Substitutions in an antibody Fv designed against a Lysobacter addiction module protein

Target, an addiction module protein from Lysobacter: MSYFNTLPNAADPHLLTAIIRTAKEECEHATWEELEPVLAEAWEDLRGADEPSWDLVVDEIQQASLATARNEPN

Starting Fv, numbered sequentially along each chain: VH: QVQLVQSGAELKKPGASVKLSCKASGYTFTNDYISWVKQATGQGLEWIGEIFLRIDYAYYNEKFKGRATLTADKSTSTAYMELRSLRSEDSAVYFCARREIPETASIWGTGTTVTVSS VL: DIQMTQSPSSLSASVGDRVTITCKASDHLGNKLAWYQQKPGQAPRLLISGASDLHTGVPSRFSGSGTGKDYTLTISSLQPEDFATYYCQQTGQLPKTFGGGTKVEIK

Folding the sequences together gives this model.
């Protein structure tokens, strides 16, 4: 088995979008510490076996959830 | 007491649509998954799909994708399944079931019978 | 899709018998497997989650075991109320597929 045969595929864009949307909405009223375990559990339950685990996407999700007005064009 | 109350039996003609309801009582409809399961008479269980209410995310068995739509109304604690373009093969009992995070599906509705005949 | 092959499809047993039902998955499940009991005219009832975790209120004569692709439900001493159909379900990948069922009948 080659190393490349064991690497996860890209994240499902539909699930990623739903998680980021939820994180943006809920971080207005909850800390990331409170929210992350719920999102992580949902991610692990809903992702495909070949798709990235939470540890591999959490920084991207957190960054995207904080980037609403500050980093978006327009 | 935690319960899932399902809507009453449906008699439909081929080509019609049906929208089944599944109302939760006795708990808050927030971190729940509501699963939908088909059982034709004398047959096994077939997973249709599931909706996670916290993130408003539905996902489906490919067999039903394009004909089934899962939705929910958090304000009434009610989940819905619409099945379109009904065929005689869609005659079955349809169950809803609740699971929360983690993966425990412990509460089931009593089922809604759908009969599709000409 | 993960195929779940459940065996046997039916069996006859007497009260007090030890009953063993198996499910074989076409891929590894990581213990994401549930067992359900269903009696005629009723909804399924959860017995076991996570391959081996007995659900609250389920009698201890029920047990689950297995890893990887091979999983087993055991009833250590069959009781009259245990005559039912049993289903496994994998919950590790989409779609969350059921096994074909095992009908346990009175001998």
């Amino acid at each position: 088995m080659s190393y490349f045969n064991t690497l996860p595929n890209a994240a499902d864009p539909h699930l990623l979008t739903a998680i980021i949307r939820t994180a943006k909405e809920e971080c207005e009223h909850a800390t990331w510490e409170e929210l992350e375990p719920v999102l992580a559990e949902a991610w692990e339950d809903l992702r495909g076996a070949d798709e990235p685990s939470w540890d591999l996407v959490v920084d991207e999700i957190q960054q995207a959830s904080l980037a609403t007005a500050r980093n978006e064009p327009n | 007491q935690v319960q899932l109350v399902q809507s009453g039996a449906e008699l439909k003609k081929p080509g019609a649509s049906v929208k089944l309801s599944c109302k939760a009582s006795g708990y808050t409809f927030t971190n729940d998954y509501i699963s939908w399961v088909k059982q034709a008479t004398g047959q096994g269980l077939e997973w249709i799909g599931e909706i996670f209410l916290r993130i408003d995310y539905a996902y489906y068995n490919e067999k039903f994708k394009g004909r089934a739509t899962l939705t929910a109304d958090k304000s009434t604690s009610t989940a819905y399944m619409e099945l379109r373009s009904l065929r005689s093969e869609d005659s079955a009992v349809y169950f809803c079931a609740r699971r929360e995070i983690p993966e425990t599906a412990s509460i089931w509705g009593t089922g809604t019978t759908v009969t599709v005949s000409s | 899709d993960i195929q779940m092959t459940q065996s046997p499809s039916s069996l006859s047993a007497s009260v007090g018998d030890r009953v063993t039902i198996t499910c074989k998955a076409s891929d590894h499940l990581g213990n994401k497997l549930a067992w359900y009991q269903q009696k005629p005219g009723q909804a399924p009832r959860l017995l076991i989650s996570g391959a081996s975790d007995l659900h609250t209120g389920v009698p201890s004569r029920f047990s689950g075991s297995g890893t990887g692709k091979d999983y087993t439900l055991t009833i250590s001493s069959l009781q009259p109320e245990d005559f039912a159909t049993y289903y496994c379900q994998q919950t590790g990948q989409l779609p969350k597929t059921f096994g074909g069922g095992t009908k346990v009948e009175i001998k």

All structures and binding effects described here were computed, and they would need to be confirmed by experiment.

1. Heavy-chain Y57F, in CDR-H2, gave a lower predicted affinity than the starting design, which served as the first reference. The tyrosine had rested against target H14, L15, A18 and L46, all in helices. Phenylalanine keeps the ring and lacks only the hydroxyl, which suggests that this group mattered, but the variant could not be placed reliably on the target. The reference was unchanged.

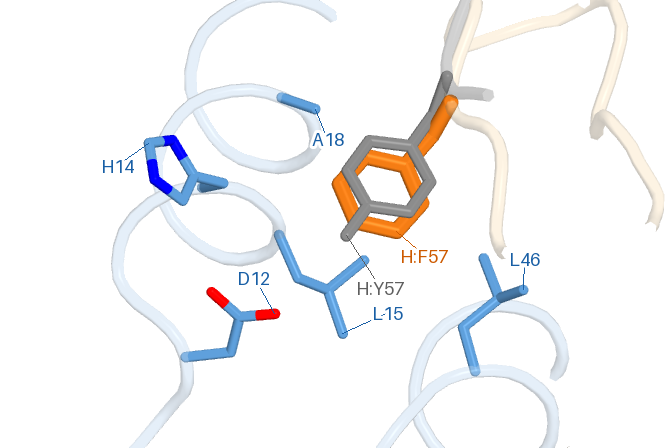
Heavy-chain Y57F, with the old side chain in gray, the new one in orange, and target D12, H14, L15, A18 and L46 in blue. In every panel, a dashed line is a polar contact in that particular model; the discussion ignores those that don't recur across predictions.

2. With heavy-chain Y57M, predicted affinity was also lower, and tyrosine was kept. Methionine is hydrophobic but flexible, and it may have been a poor replacement for a flat ring lying against target H14, L15, A18 and L46. Its own contacts were too uncertain to describe.

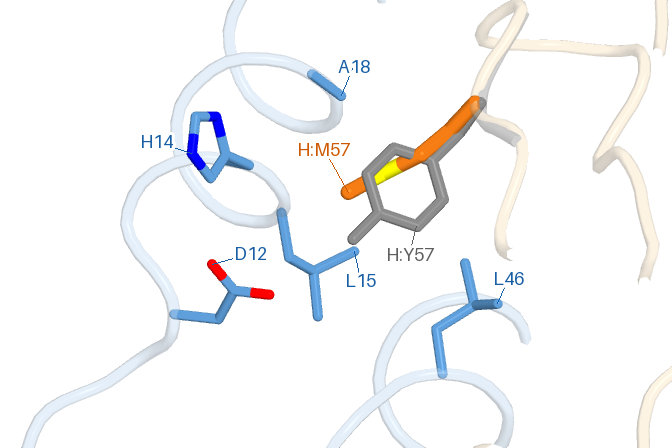
Heavy-chain Y57M beside target D12, H14, L15, A18 and L46.

3. Heavy-chain T30I, in CDR-H1, raised predicted affinity. Neither the small polar threonine nor the more hydrophobic isoleucine made consistent contact with the target, so the contacts did not explain the gain. This variant became the reference.

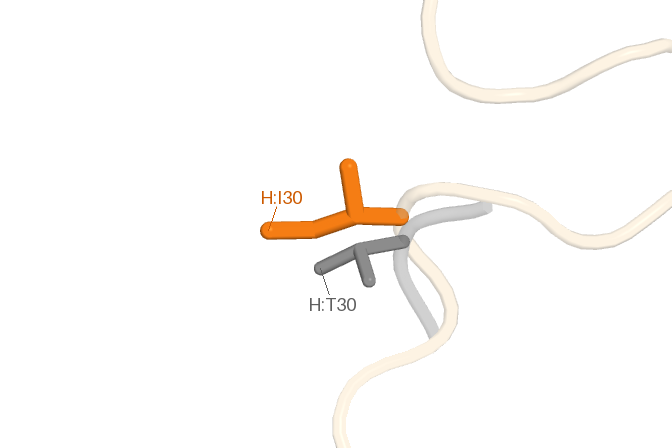
Heavy-chain T30I, with no target residue near enough to be drawn.

4. Predicted affinity was much lower with heavy-chain F52R, in CDR-H2. The phenylalanine had lain against target A42 and L46, whereas no dependable binding arrangement emerged for the arginine variant. A charged group was probably ill suited to this nonpolar patch, even with target D45 nearby. The substitution was dropped.

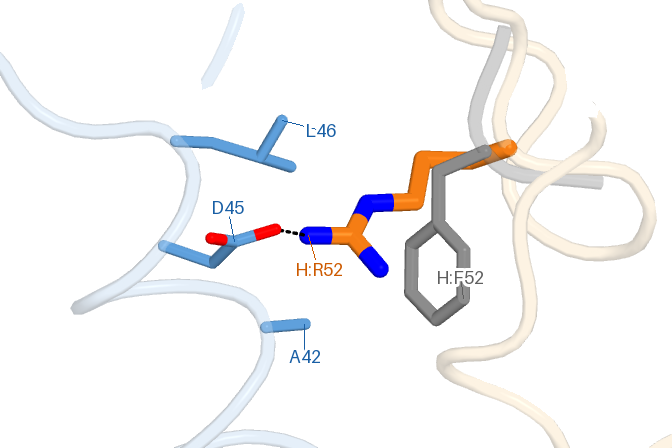
Heavy-chain F52R with target A42, D45 and L46.

5. The CDR-H3 substitution heavy-chain I101P lowered predicted affinity and was not kept. In the reference, the isoleucine only grazed target E41, so there was little direct contact to lose. Proline restricts the backbone and might have altered the loop, but the variant's placement was too uncertain to show this.

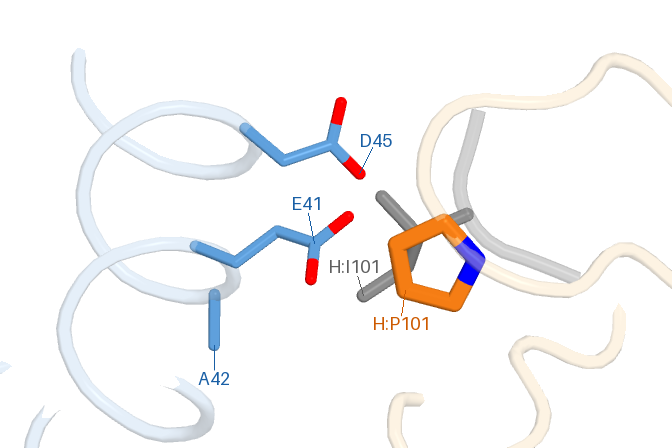
Heavy-chain I101P near target E41, A42 and D45.

6. Heavy-chain Y57F, now made in the reference carrying heavy-chain T30I, gave a much lower predicted affinity. Here the tyrosine formed a hydrogen bond to D12, in a target loop, as well as contacting target H14, L15, A18 and L46. A phenylalanine side chain cannot form that bond, which plausibly contributed to the loss, although the variant again yielded no reliable complex. Tyrosine stayed.

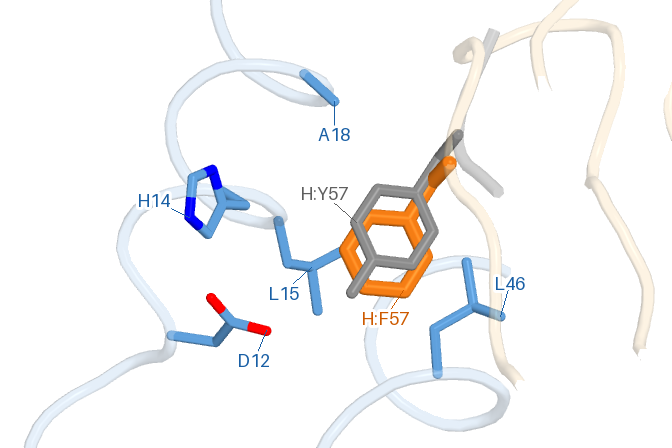
Heavy-chain Y57F with target D12, H14, L15, A18 and L46.

7. Heavy-chain D56T, in CDR-H2, had a lower predicted affinity than the reference and was set aside. Aspartate and threonine both made only marginal contact with target R21. Removing a negative charge near that arginine may have weakened an electrostatic attraction, but the contacts themselves showed no difference.

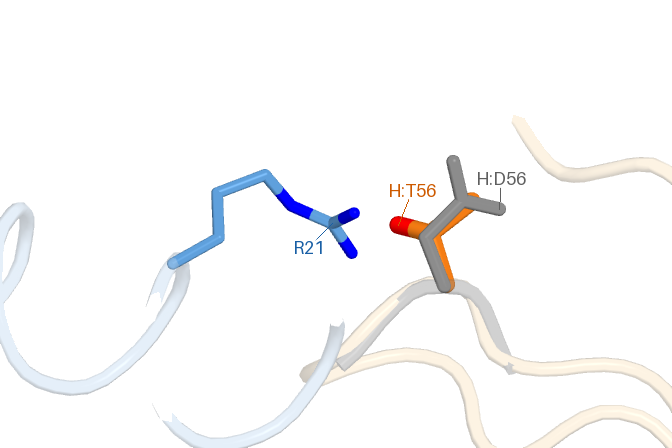
Heavy-chain D56T next to target R21.

8. With light-chain L94R, in CDR-L3, predicted affinity was higher. The leucine had no persistent contact with the target, whereas the arginine formed a salt bridge with target D45 and a hydrogen bond to its backbone. The long, positive side chain thus joined heavy-chain Y33 and R99 around this acidic residue. That gain apparently outweighed the loss of contact between heavy-chain Y59 and target L46, and the variant became the reference.

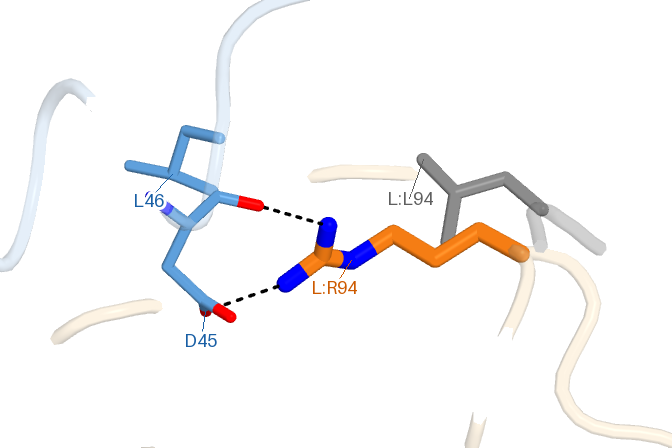
Light-chain L94R with target D45 and L46.

9. Heavy-chain D56V lowered predicted affinity. Valine, like aspartate, only brushed target R21. Contacts shifted around target L46, which lost heavy-chain Y57 but gained heavy-chain F52 and I55, along with a hydrogen bond from heavy-chain Y59 to its backbone. Valine and threonine are both uncharged and branched close to the backbone, so either lost charge or altered loop shape could account for the two results. Aspartate was retained.

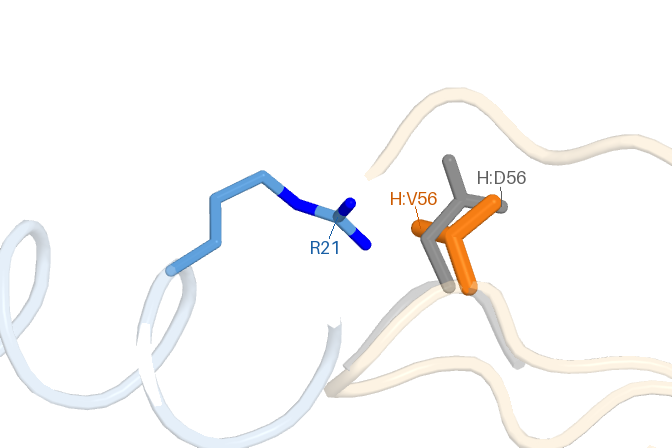
Heavy-chain D56V next to target R21.

10. For heavy-chain R54W, in CDR-H2, predicted affinity was much lower. The arginine had formed a salt bridge with target E26 and leaned on V38. Tryptophan spread across target T22, E26, V38 and L39 but had no charge to pair with the glutamate. Elsewhere, heavy-chain F52 gained contact with target L46, while heavy-chain I101 lost target E41 and light-chain R94 lost its salt bridge to target D45. Broader packing seemingly could not make up for the missing charge pairs, and the reference stood.

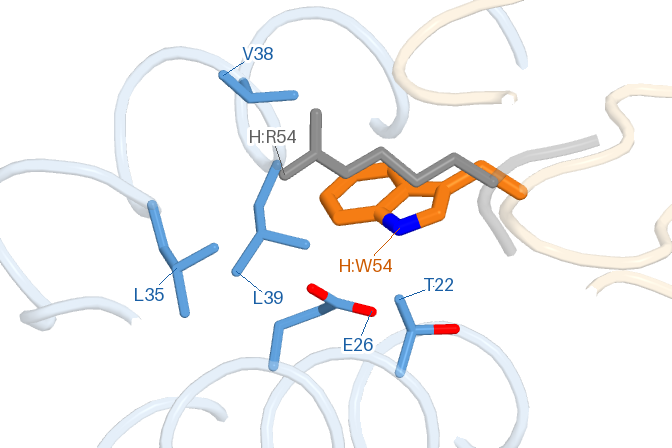
Heavy-chain R54W among target T22, E26, L35, V38 and L39.

11. Heavy-chain Y57M, repeated in the reference carrying heavy-chain T30I and light-chain L94R, sharply lowered predicted affinity. Methionine still reached target H14, L15 and A18, but lacked the tyrosine's hydrogen bond to D12 and its contact with L46. Heavy-chain I55 and Y59 met target L46 instead, and light-chain R94 lost both its salt bridge and its hydrogen bond to target D45. The tyrosine, which was kept, may therefore have helped to position other parts of the interface.

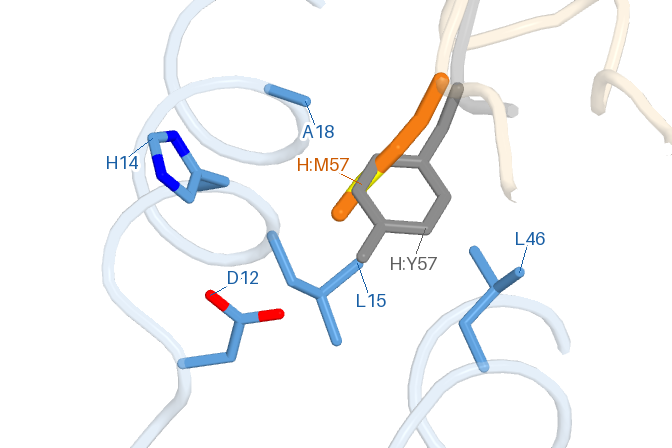
Heavy-chain Y57M with target D12, H14, L15, A18 and L46.

12. Predicted affinity was likewise much lower with heavy-chain Y57R, which was discarded. Arginine could in principle pair with target D12, but it would replace an aromatic ring with a charged, flexible chain beside nonpolar L15, A18 and L46. This mismatch remained an inference, because the variant's binding mode was unresolved.

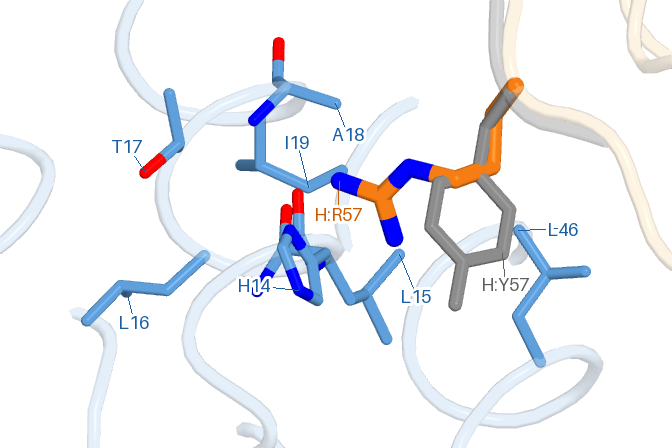
Heavy-chain Y57R laid onto the earlier design's pose, with target H14, L15, L16, T17, A18, I19 and L46.

13. Heavy-chain F52L gave a higher predicted affinity and was carried into the reference. Leucine sat against target A42, just as phenylalanine had, so the contacts offered no clear reason for the gain. The smaller nonpolar side chain may have fitted more comfortably. Taken with heavy-chain F52R, the result suggested that this position needed hydrophobic character but not an aromatic ring.

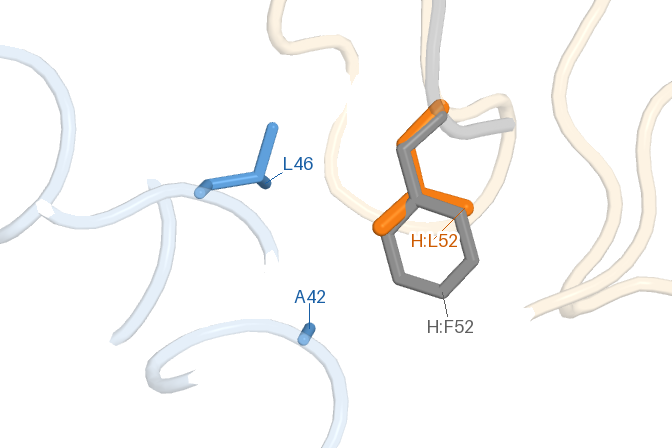
Heavy-chain F52L beside target A42 and L46.

14. With light-chain R94H, predicted affinity was far lower, and arginine was retained. Histidine is shorter and mostly uncharged at neutral pH, so it was unlikely to reproduce the arginine's salt bridge and backbone hydrogen bond with target D45. The modelled complex was too uncertain to confirm this.

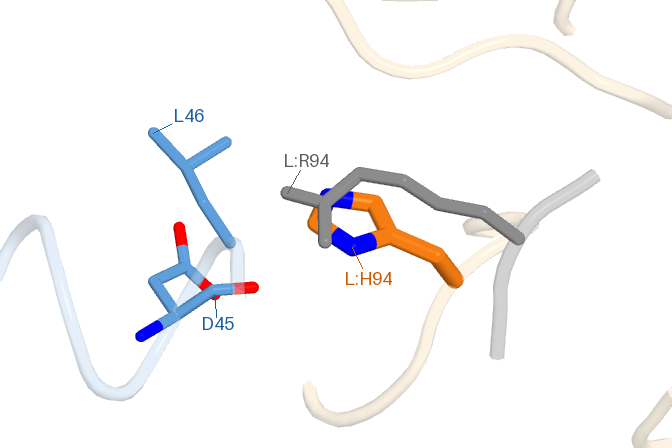
Light-chain R94H with target D45 and L46.

15. Heavy-chain I101P, repeated in the current reference, left predicted affinity about the same. The isoleucine had touched target E41 and D45, while proline made no lasting contact, which suggested that those interactions contributed little here. The contacts did not explain why proline was tolerated better than in variant 5. The reference kept its isoleucine.

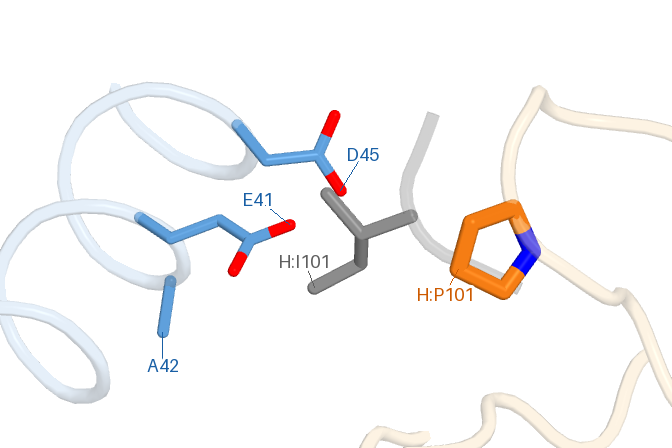
Heavy-chain I101P with target E41, A42 and D45.

The best design overall was variant 13, which combined heavy-chain T30I and F52L with light-chain L94R. Its predicted affinity was much higher than that of the starting design, and its interface was modelled with moderate confidence.

Final Fv: VH: QVQLVQSGAELKKPGASVKLSCKASGYTFINDYISWVKQATGQGLEWIGEILLRIDYAYYNEKFKGRATLTADKSTSTAYMELRSLRSEDSAVYFCARREIPETASIWGTGTTVTVSS VL: DIQMTQSPSSLSASVGDRVTITCKASDHLGNKLAWYQQKPGQAPRLLISGASDLHTGVPSRFSGSGTGKDYTLTISSLQPEDFATYYCQQTGQRPKTFGGGTKVEIK

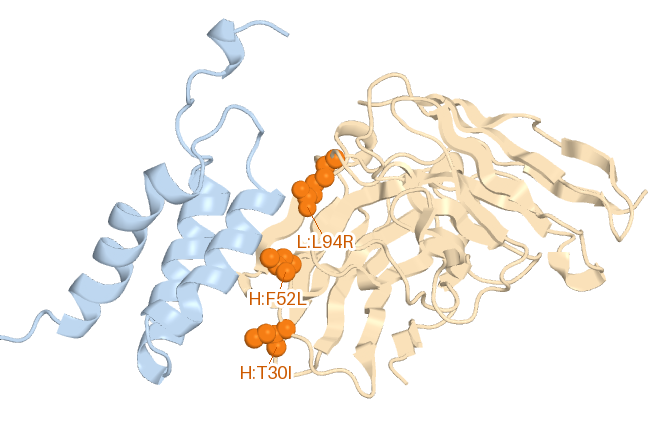
The final complex, with the target in pale blue, the binder in pale orange and the side chains that differ from the start as orange spheres.

Against this target, the predictions favored positive side chains opposite the acidic residues of its helices. Target D45 was engaged by salt bridges from heavy-chain R99 and light-chain R94 and by a hydrogen bond from heavy-chain Y33, while target E26 paired with heavy-chain R54. At heavy-chain position 57 they favored tyrosine, which both covered target H14, L15, A18 and L46 and hydrogen-bonded to D12. Aliphatic side chains served the neighbouring surfaces: heavy-chain L52 at target A42, and heavy-chain I55, which was never varied, at target A18, I19 and T22. Aspartate at heavy-chain position 56 and isoleucine at position 30 were also preferred, despite little or no direct contact.

The predictions disfavored arginine at the largely nonpolar sites facing heavy-chain positions 52 and 57, and phenylalanine or methionine in place of heavy-chain Y57. They also went against every tested loss of charge at heavy-chain R54, heavy-chain D56 and light-chain R94, even where a bulkier residue touched more of the target. Proline at heavy-chain position 101 was at best neutral.